The target was a DUF1653 domain-containing protein from Bacteroidales, possibly a single domain of the full protein. Its binding site spread across several β-strands, a helix and nearby loops, and mixed aromatic and aliphatic side chains with polar ones.

Target sequence: MDETKNYYRHFKGKKYYRHFKGGKYMVLTEGQDSESLIPVVIYQALYGEQKVWVRPKDMFYGTVTIDGVEFSRFKEITKEEAYGKD

Starting design, a 71-residue minibinder: MIVLTPRESRDGRRLTFYDANDPAAADRPRKSIMVDFDEAPLSEAARRELARAIADALQDLLNGRIEGEPQ

All structures and outcomes here were computed by a structure prediction model, so real binding may differ.

In the starting design, the binder's third strand lay beside target Gly31, Asp33 and Ser34, and the following loop reached target His10, Phe11 and Lys12. The binder's helix crossed target Tyr7, Phe11, Ile42 and Val52 to Val54, while its C-terminal tail met target His19, Tyr43, Trp53 and Phe74. Each candidate was made from, and compared with, the best design so far, called the reference.

## Candidate 1

K31E+I33V+L50I was predicted to leave binding about the same, and the starting design remained the reference. Binder Glu31 gave up the lysine's salt bridge to target Asp33, while Val33 rested against target Thr29 and Ile42 instead of Gly31. In the binder's helix, Ile50 stayed against target Tyr7 and Phe11 but lost a backbone hydrogen bond to Tyr7. The gains and losses may have cancelled.

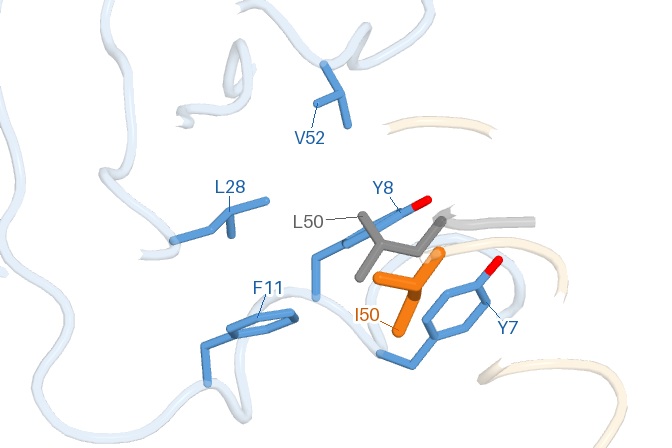
L50I is shown with the old side chain in gray, the new one in orange, and target residues including Tyr7 and Phe11 in blue. Each close-up shows one of several predicted models, with close polar atoms joined by dashes; the discussion ignores those that don't recur across predictions.

## Candidate 2

D38P+L50E ranked worse. Binder Asp38, in the loop, had only grazed target Lys12, whereas Leu50 had lain against target Tyr7 and Phe11. The candidate could not be placed reliably, leaving its contacts unknown. A carboxylate may suit those aromatic rings poorly, or proline may have strained the loop.

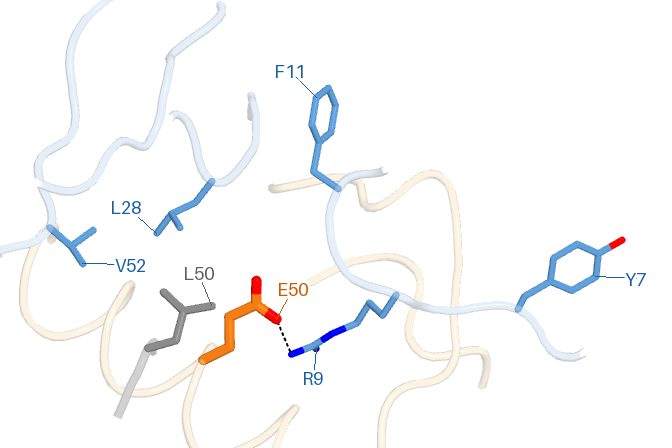
L50E is shown near target Tyr7, Phe11 and Leu28.

## Candidate 3

With I54Y+P70M, the design was expected to be a much weaker binder. Binder Ile54 had contacted target Ile42 from the helix, and binder Pro70 had nestled among target Tyr43, Trp53 and Phe74. No dependable complex emerged. Tyrosine may have been too bulky, and flexible methionine a poor substitute for the proline ring, but the effects could not be separated.

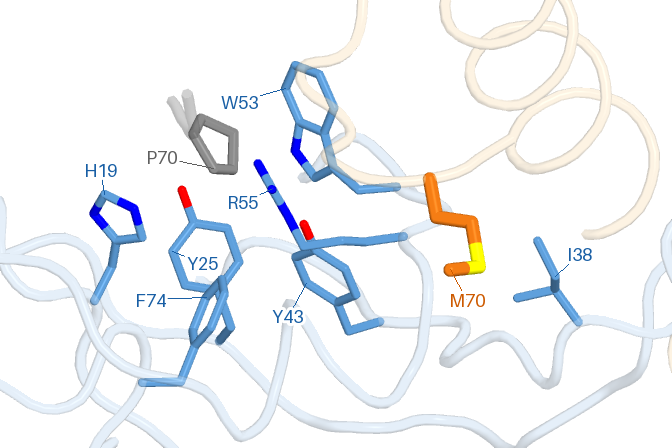
P70M is laid onto the reference pose beside target Tyr43, Trp53 and Phe74.

## Candidate 4

I54R alone was predicted to diminish binding sharply. It replaced the binder isoleucine that had touched target Ile42, and the resulting binding mode was uncertain. A long, charged side chain was probably ill suited to this largely aliphatic patch, where it would have to shed water with little compensation.

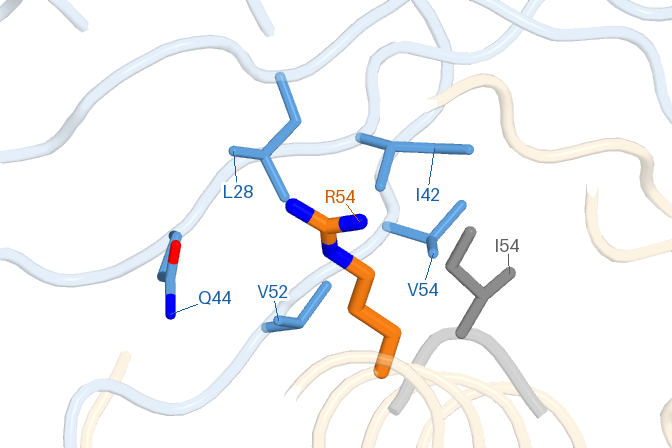
I54R is shown with target Ile42, Val52 and Val54.

## Candidate 5

I33N+E39Q was expected to reduce affinity. Binder Ile33 had leaned on target Gly31 from the strand, and binder Glu39 on target Lys12 from the loop. The new arrangement was too uncertain to read. Losing either a nonpolar strand residue or a negative charge near the lysine could have been responsible.

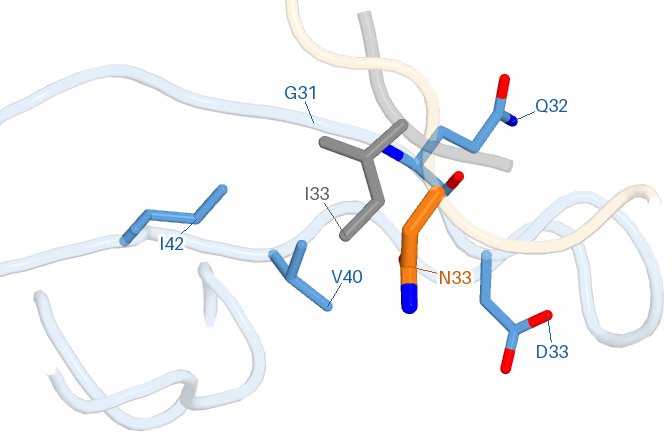
I33N is shown beside target Gly31, Val40 and Ile42.

## Candidate 6

E69L was predicted to boost binding greatly, and this candidate became the reference. In the binder's tail, Glu69 had touched and hydrogen-bonded to target His19; Leu69 instead lay against target Trp53. Covering the indole with a nonpolar side chain was plausibly worth more than a polar contact in competition with water.

Elsewhere, binder Asp36 gained a backbone-to-backbone hydrogen bond with target Glu30, and binder Asp38 and Leu42 engaged target Lys12 and Phe11, respectively. Binder Leu50 lost its hold on target Tyr7, as did binder Glu49 on target Thr4.

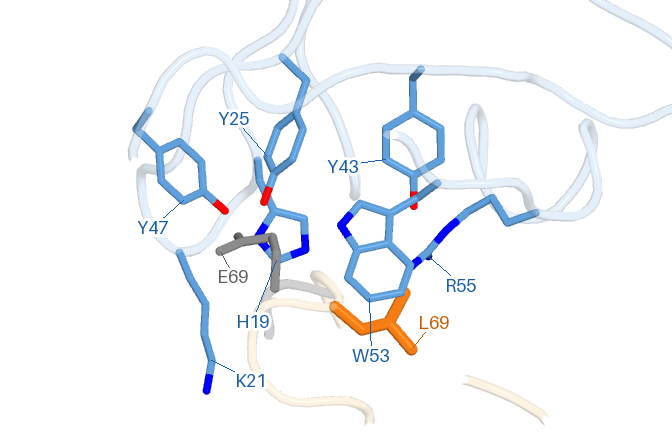
E69L is shown among target His19, Tyr25 and Trp53.

## Candidate 7

P41E+E49W ranked better and was carried forward. In the binder's helix, Glu49 had touched target Tyr7 and made a backbone hydrogen bond to Tyr8; Trp49 spread across target Tyr7, Phe11, Leu28 and Val52. Binder Glu41 only brushed target His10, where proline had made no lasting contact. Some packing was lost, including that of binder Phe37 against target Phe11. The indole's broad nonpolar coverage was the likelier source of the gain, although neither mutation was tested alone.

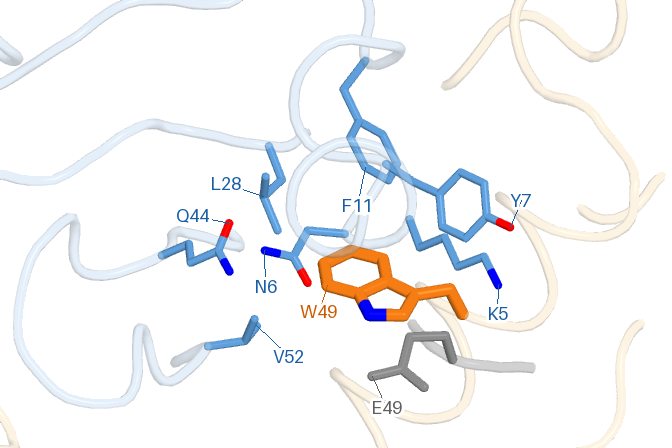
E49W is shown with target Tyr7, Phe11, Leu28 and Val52.

## Candidate 8

I33V+W49S+L50I was expected to reduce affinity substantially. Binder Ser49 scarcely reached target Tyr7 and left the rest of the tryptophan's patch. Binder Val33 remained marginal, and Ile50 added contact with target Tyr7, but the backbone bond between binder Asp36 and target Glu30 disappeared. Because I33V and L50I had appeared in the neutral first candidate, removal of the indole was the more probable cause.

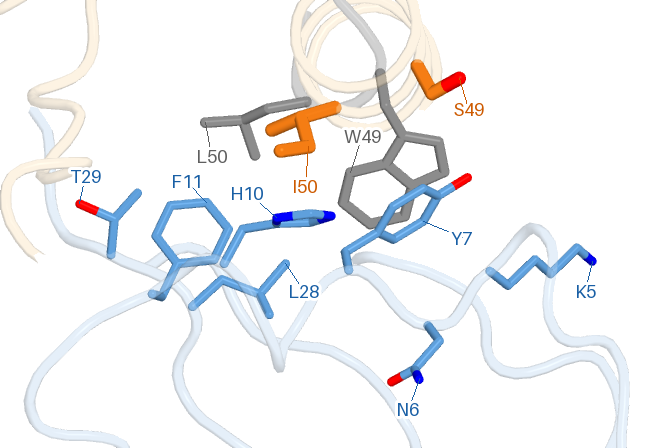
W49S+L50I is shown near target Tyr7, Phe11 and Leu28.

## Candidate 9

The candidate carrying L42F+L58R ranked far worse. Binder Leu42 had sat against target His10 and Phe11 from the loop, while Leu58, in the binder's helix, had no persistent contact in this reference. Without a trustworthy model of the complex, crowding by phenylalanine and an unfavorable charge on the helix were only possibilities.

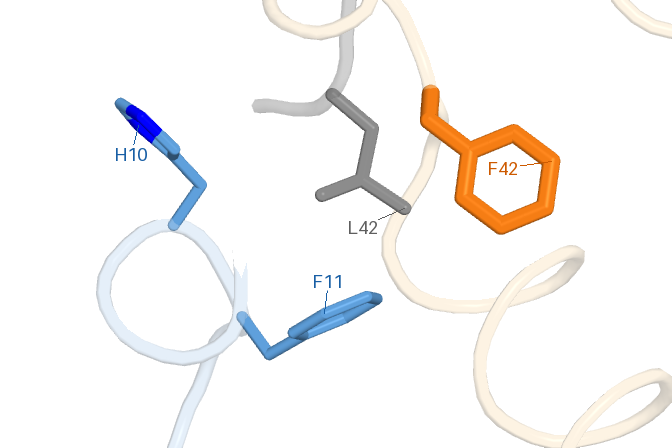
L42F is laid onto the reference pose next to target His10 and Phe11.

## Candidate 10

I54M+L69V+P70R was predicted to diminish binding markedly. Binder Met54 kept target Ile42 and added Val54, but the shorter binder Val69 no longer held target Trp53. Binder Arg70 preserved a backbone hydrogen bond to target Arg55 while losing the proline's packing against target His19, Tyr25, Tyr43, Trp53 and Phe74. The tail's withdrawal from this aromatic cluster probably contributed, despite new hydrogen bonds from binder Gln71.

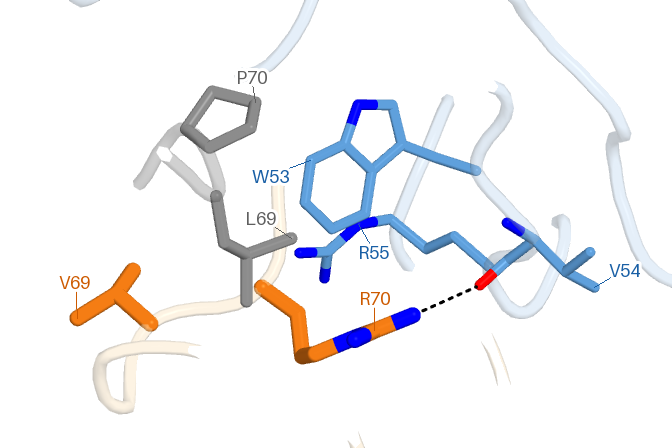
L69V+P70R is shown by target Trp53, Val54 and Arg55, with the old binder laid onto the new pose.

## Candidate 11

M34N+L50F+G68W was expected to be a far weaker binder. Binder Met34 had paired its backbone with target Gln32, Leu50 had contacted target Phe11, and Gly68 had skimmed target Tyr25, Tyr47 and Trp53. The candidate's position was unresolved. Asparagine tends to favor strands less than methionine, and either new ring might have lacked room.

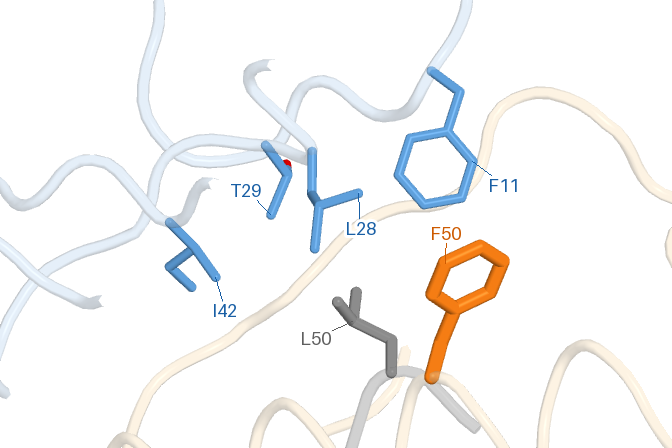
L50F is shown with target Phe11, Leu28, Thr29 and Ile42.

## Candidate 12

N21S+F37L+D56K was expected to enhance affinity, and all three mutations entered the reference. None of the new residues, in the binder's loops or helix, contacted the target steadily, and of the old ones only Phe37 had grazed target Thr29. Target Lys51 exchanged a salt bridge with binder Asp60 for a backbone hydrogen bond with binder Glu67. These contacts did not explain the improvement.

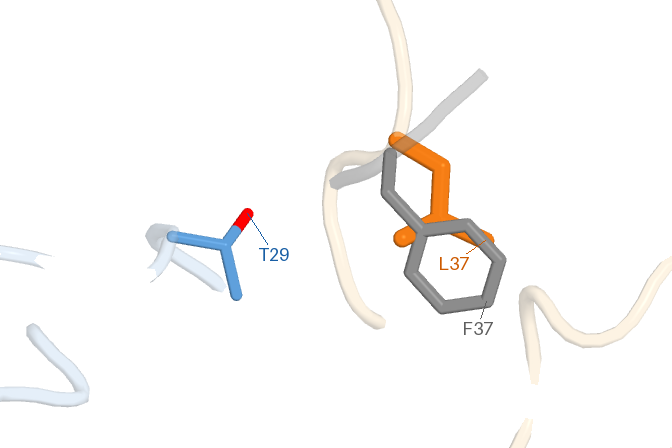
F37L is shown beside target Thr29.

## Candidate 13

L42Y+P70S ranked worse than the new reference. Binder Tyr42 retained the leucine's contacts with target His10 and Phe11. Binder Ser70, however, lost both the aromatic cluster and the backbone bond to target Arg55, and neighboring Gln71 lost its backbone bond to target His19. This again suggested that the rigid proline ring helped seat the tail.

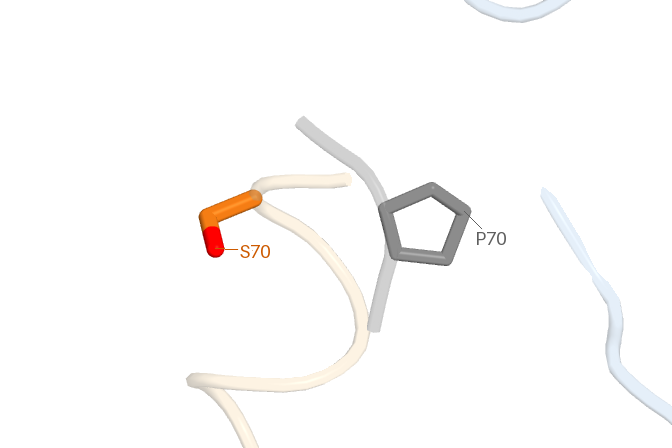
P70S is shown with the old binder laid onto the new pose and no target residue near enough to draw.

## Candidate 14

G68R+L69E was predicted to diminish binding severely. Binder Arg68 made no stable contact where glycine had lightly touched the target. Binder Glu69 still lay against target Trp53 and hydrogen-bonded to Tyr47, but binder Asp36 and Glu67 lost their backbone bonds to the target. The result fitted the earlier preference for leucine at position 69, though arginine may have shared the cost.

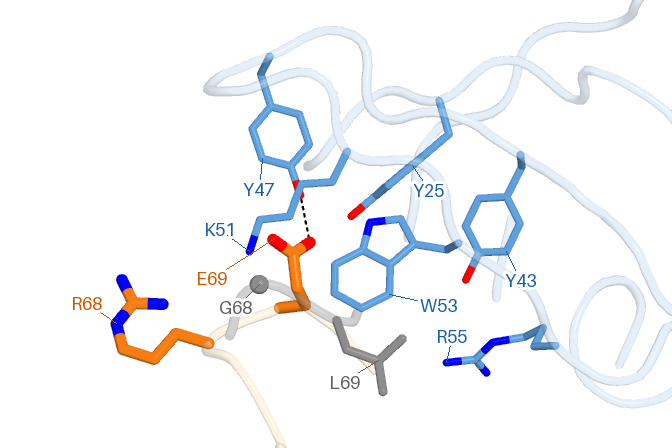
G68R+L69E is shown near target Tyr25, Tyr47 and Trp53.

## Candidate 15

The single mutation A53L was expected to give a weaker binder. Both alanine and leucine contacted target Val52 from the binder's helix. New contacts appeared along the helix, but binder Leu42 lost target Phe11 and binder Trp49 lost target Leu28. The larger side chain may have nudged the helix out of a better fit.

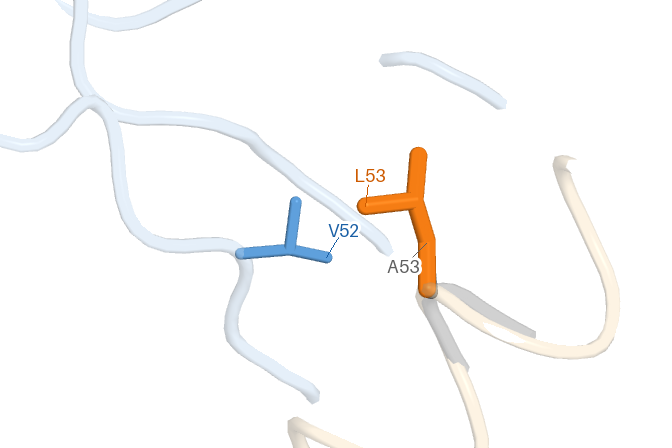
A53L is shown against target Val52.

## Candidate 16

A45G+E67K+Q71F ranked far worse. Binder Gln71 had made backbone hydrogen bonds to target His19, Arg55 and Arg73, touched Phe20 and Lys21, and hydrogen-bonded to that lysine. Binder Phe71 merely brushed target His19 and Arg73. Binder Lys67 lost the backbone bond to target Lys51, and Gly45 kept little of the alanine's contact with target Tyr7. Each mutation lost interactions, so none could be singled out.

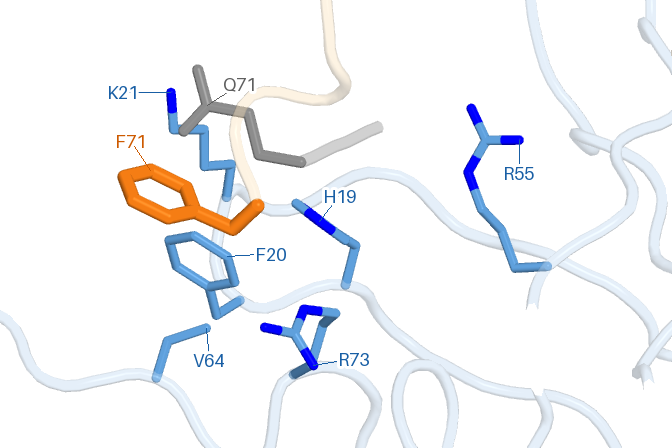
Q71F is shown among target His19, Phe20, Lys21, Arg55 and Arg73.

## Candidate 17

W49E+G68R was expected to reduce affinity. Binder Glu49 kept target Tyr7 but gave up the tryptophan's contacts with Phe11 and Leu28, and binder Arg68 again found no steady partner. The smaller nonpolar footprint probably mattered. However, binder Asp36 lost its backbone bonds in both candidates containing G68R, so that mutation may also have contributed.

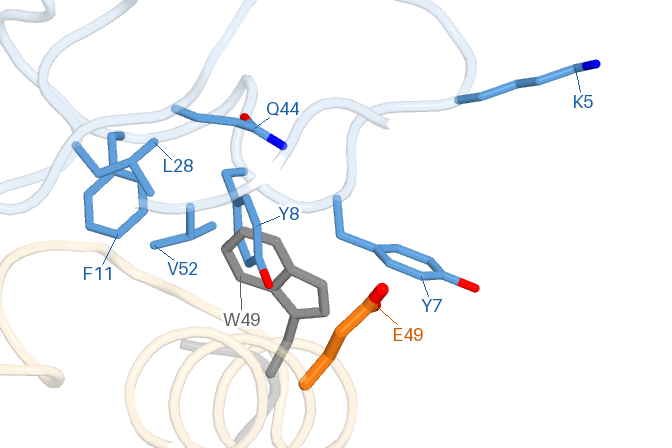
W49E is shown with target Tyr7, Phe11 and Leu28.

## Candidate 18

S32A+D36R+L50I was predicted to diminish binding greatly. Binder Ala32 kept the serine's backbone bonds with target Ser34. Binder Arg36 stayed paired with target Glu30 and added a salt bridge to it, but lost a backbone bond to target Thr29. Binder Ile50 held target Phe11, while binder Trp49 slipped off it. These modest changes did not account for so large a drop.

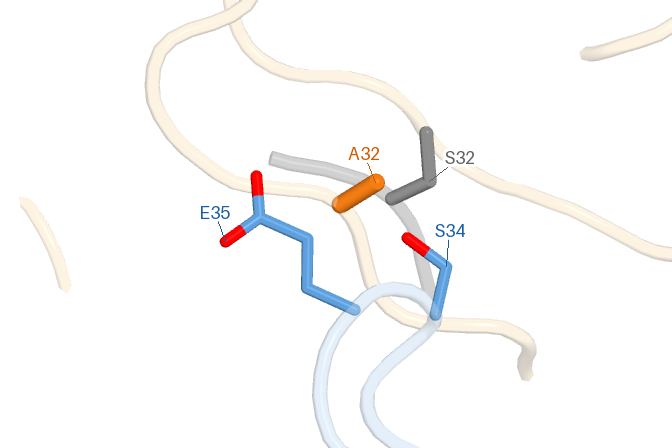
S32A is shown beside target Ser34 and Glu35.

## Final design and target preferences

Candidate 12 was the best overall. It carried N21S+F37L+P41E+E49W+D56K+E69L, ranked far better than the starting design, and had a confidently predicted interface.

Final sequence: MIVLTPRESRDGRRLTFYDASDPAAADRPRKSIMVDLDEAELSEAARRWLARAIAKALQDLLNGRIEGLPQ

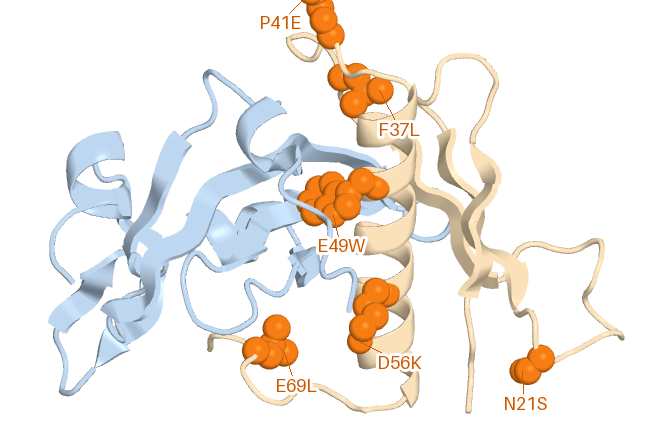
The final complex is shown with the target in pale blue, the binder in pale orange, and side chains that differ from the start as orange spheres.

In the binder's tail, the predictions favored Leu69 against target Trp53, the only improvement traced to a single mutation. They also favored Pro70 within the target's aromatic cluster and Gln71 hydrogen-bonded to target His19, Lys21, Arg55 and Arg73, although that evidence came from combined mutations.

Along the binder's helix, they favored a large aromatic residue, Trp49, over target Tyr7, Phe11 and Leu28, a small Ala53 against target Val52, and an aliphatic Ile54 against target Ile42. Binder Leu42 and Leu50 added nonpolar cover around target Phe11. Binder Ser32, Met34 and Asp36 completed the interface by pairing their backbones with target Ser34, Gln32 and Glu30.

The predictions argued most directly against arginine at binder position 54, leucine's extra bulk at 53 and glutamate at 69. Less directly, they disfavored small or acidic residues at 49, large ones at 68, and the replacements tried for Pro70. Overall, they favored well-fitted nonpolar contacts and intact backbone pairing over added side-chain hydrogen bonds or salt bridges.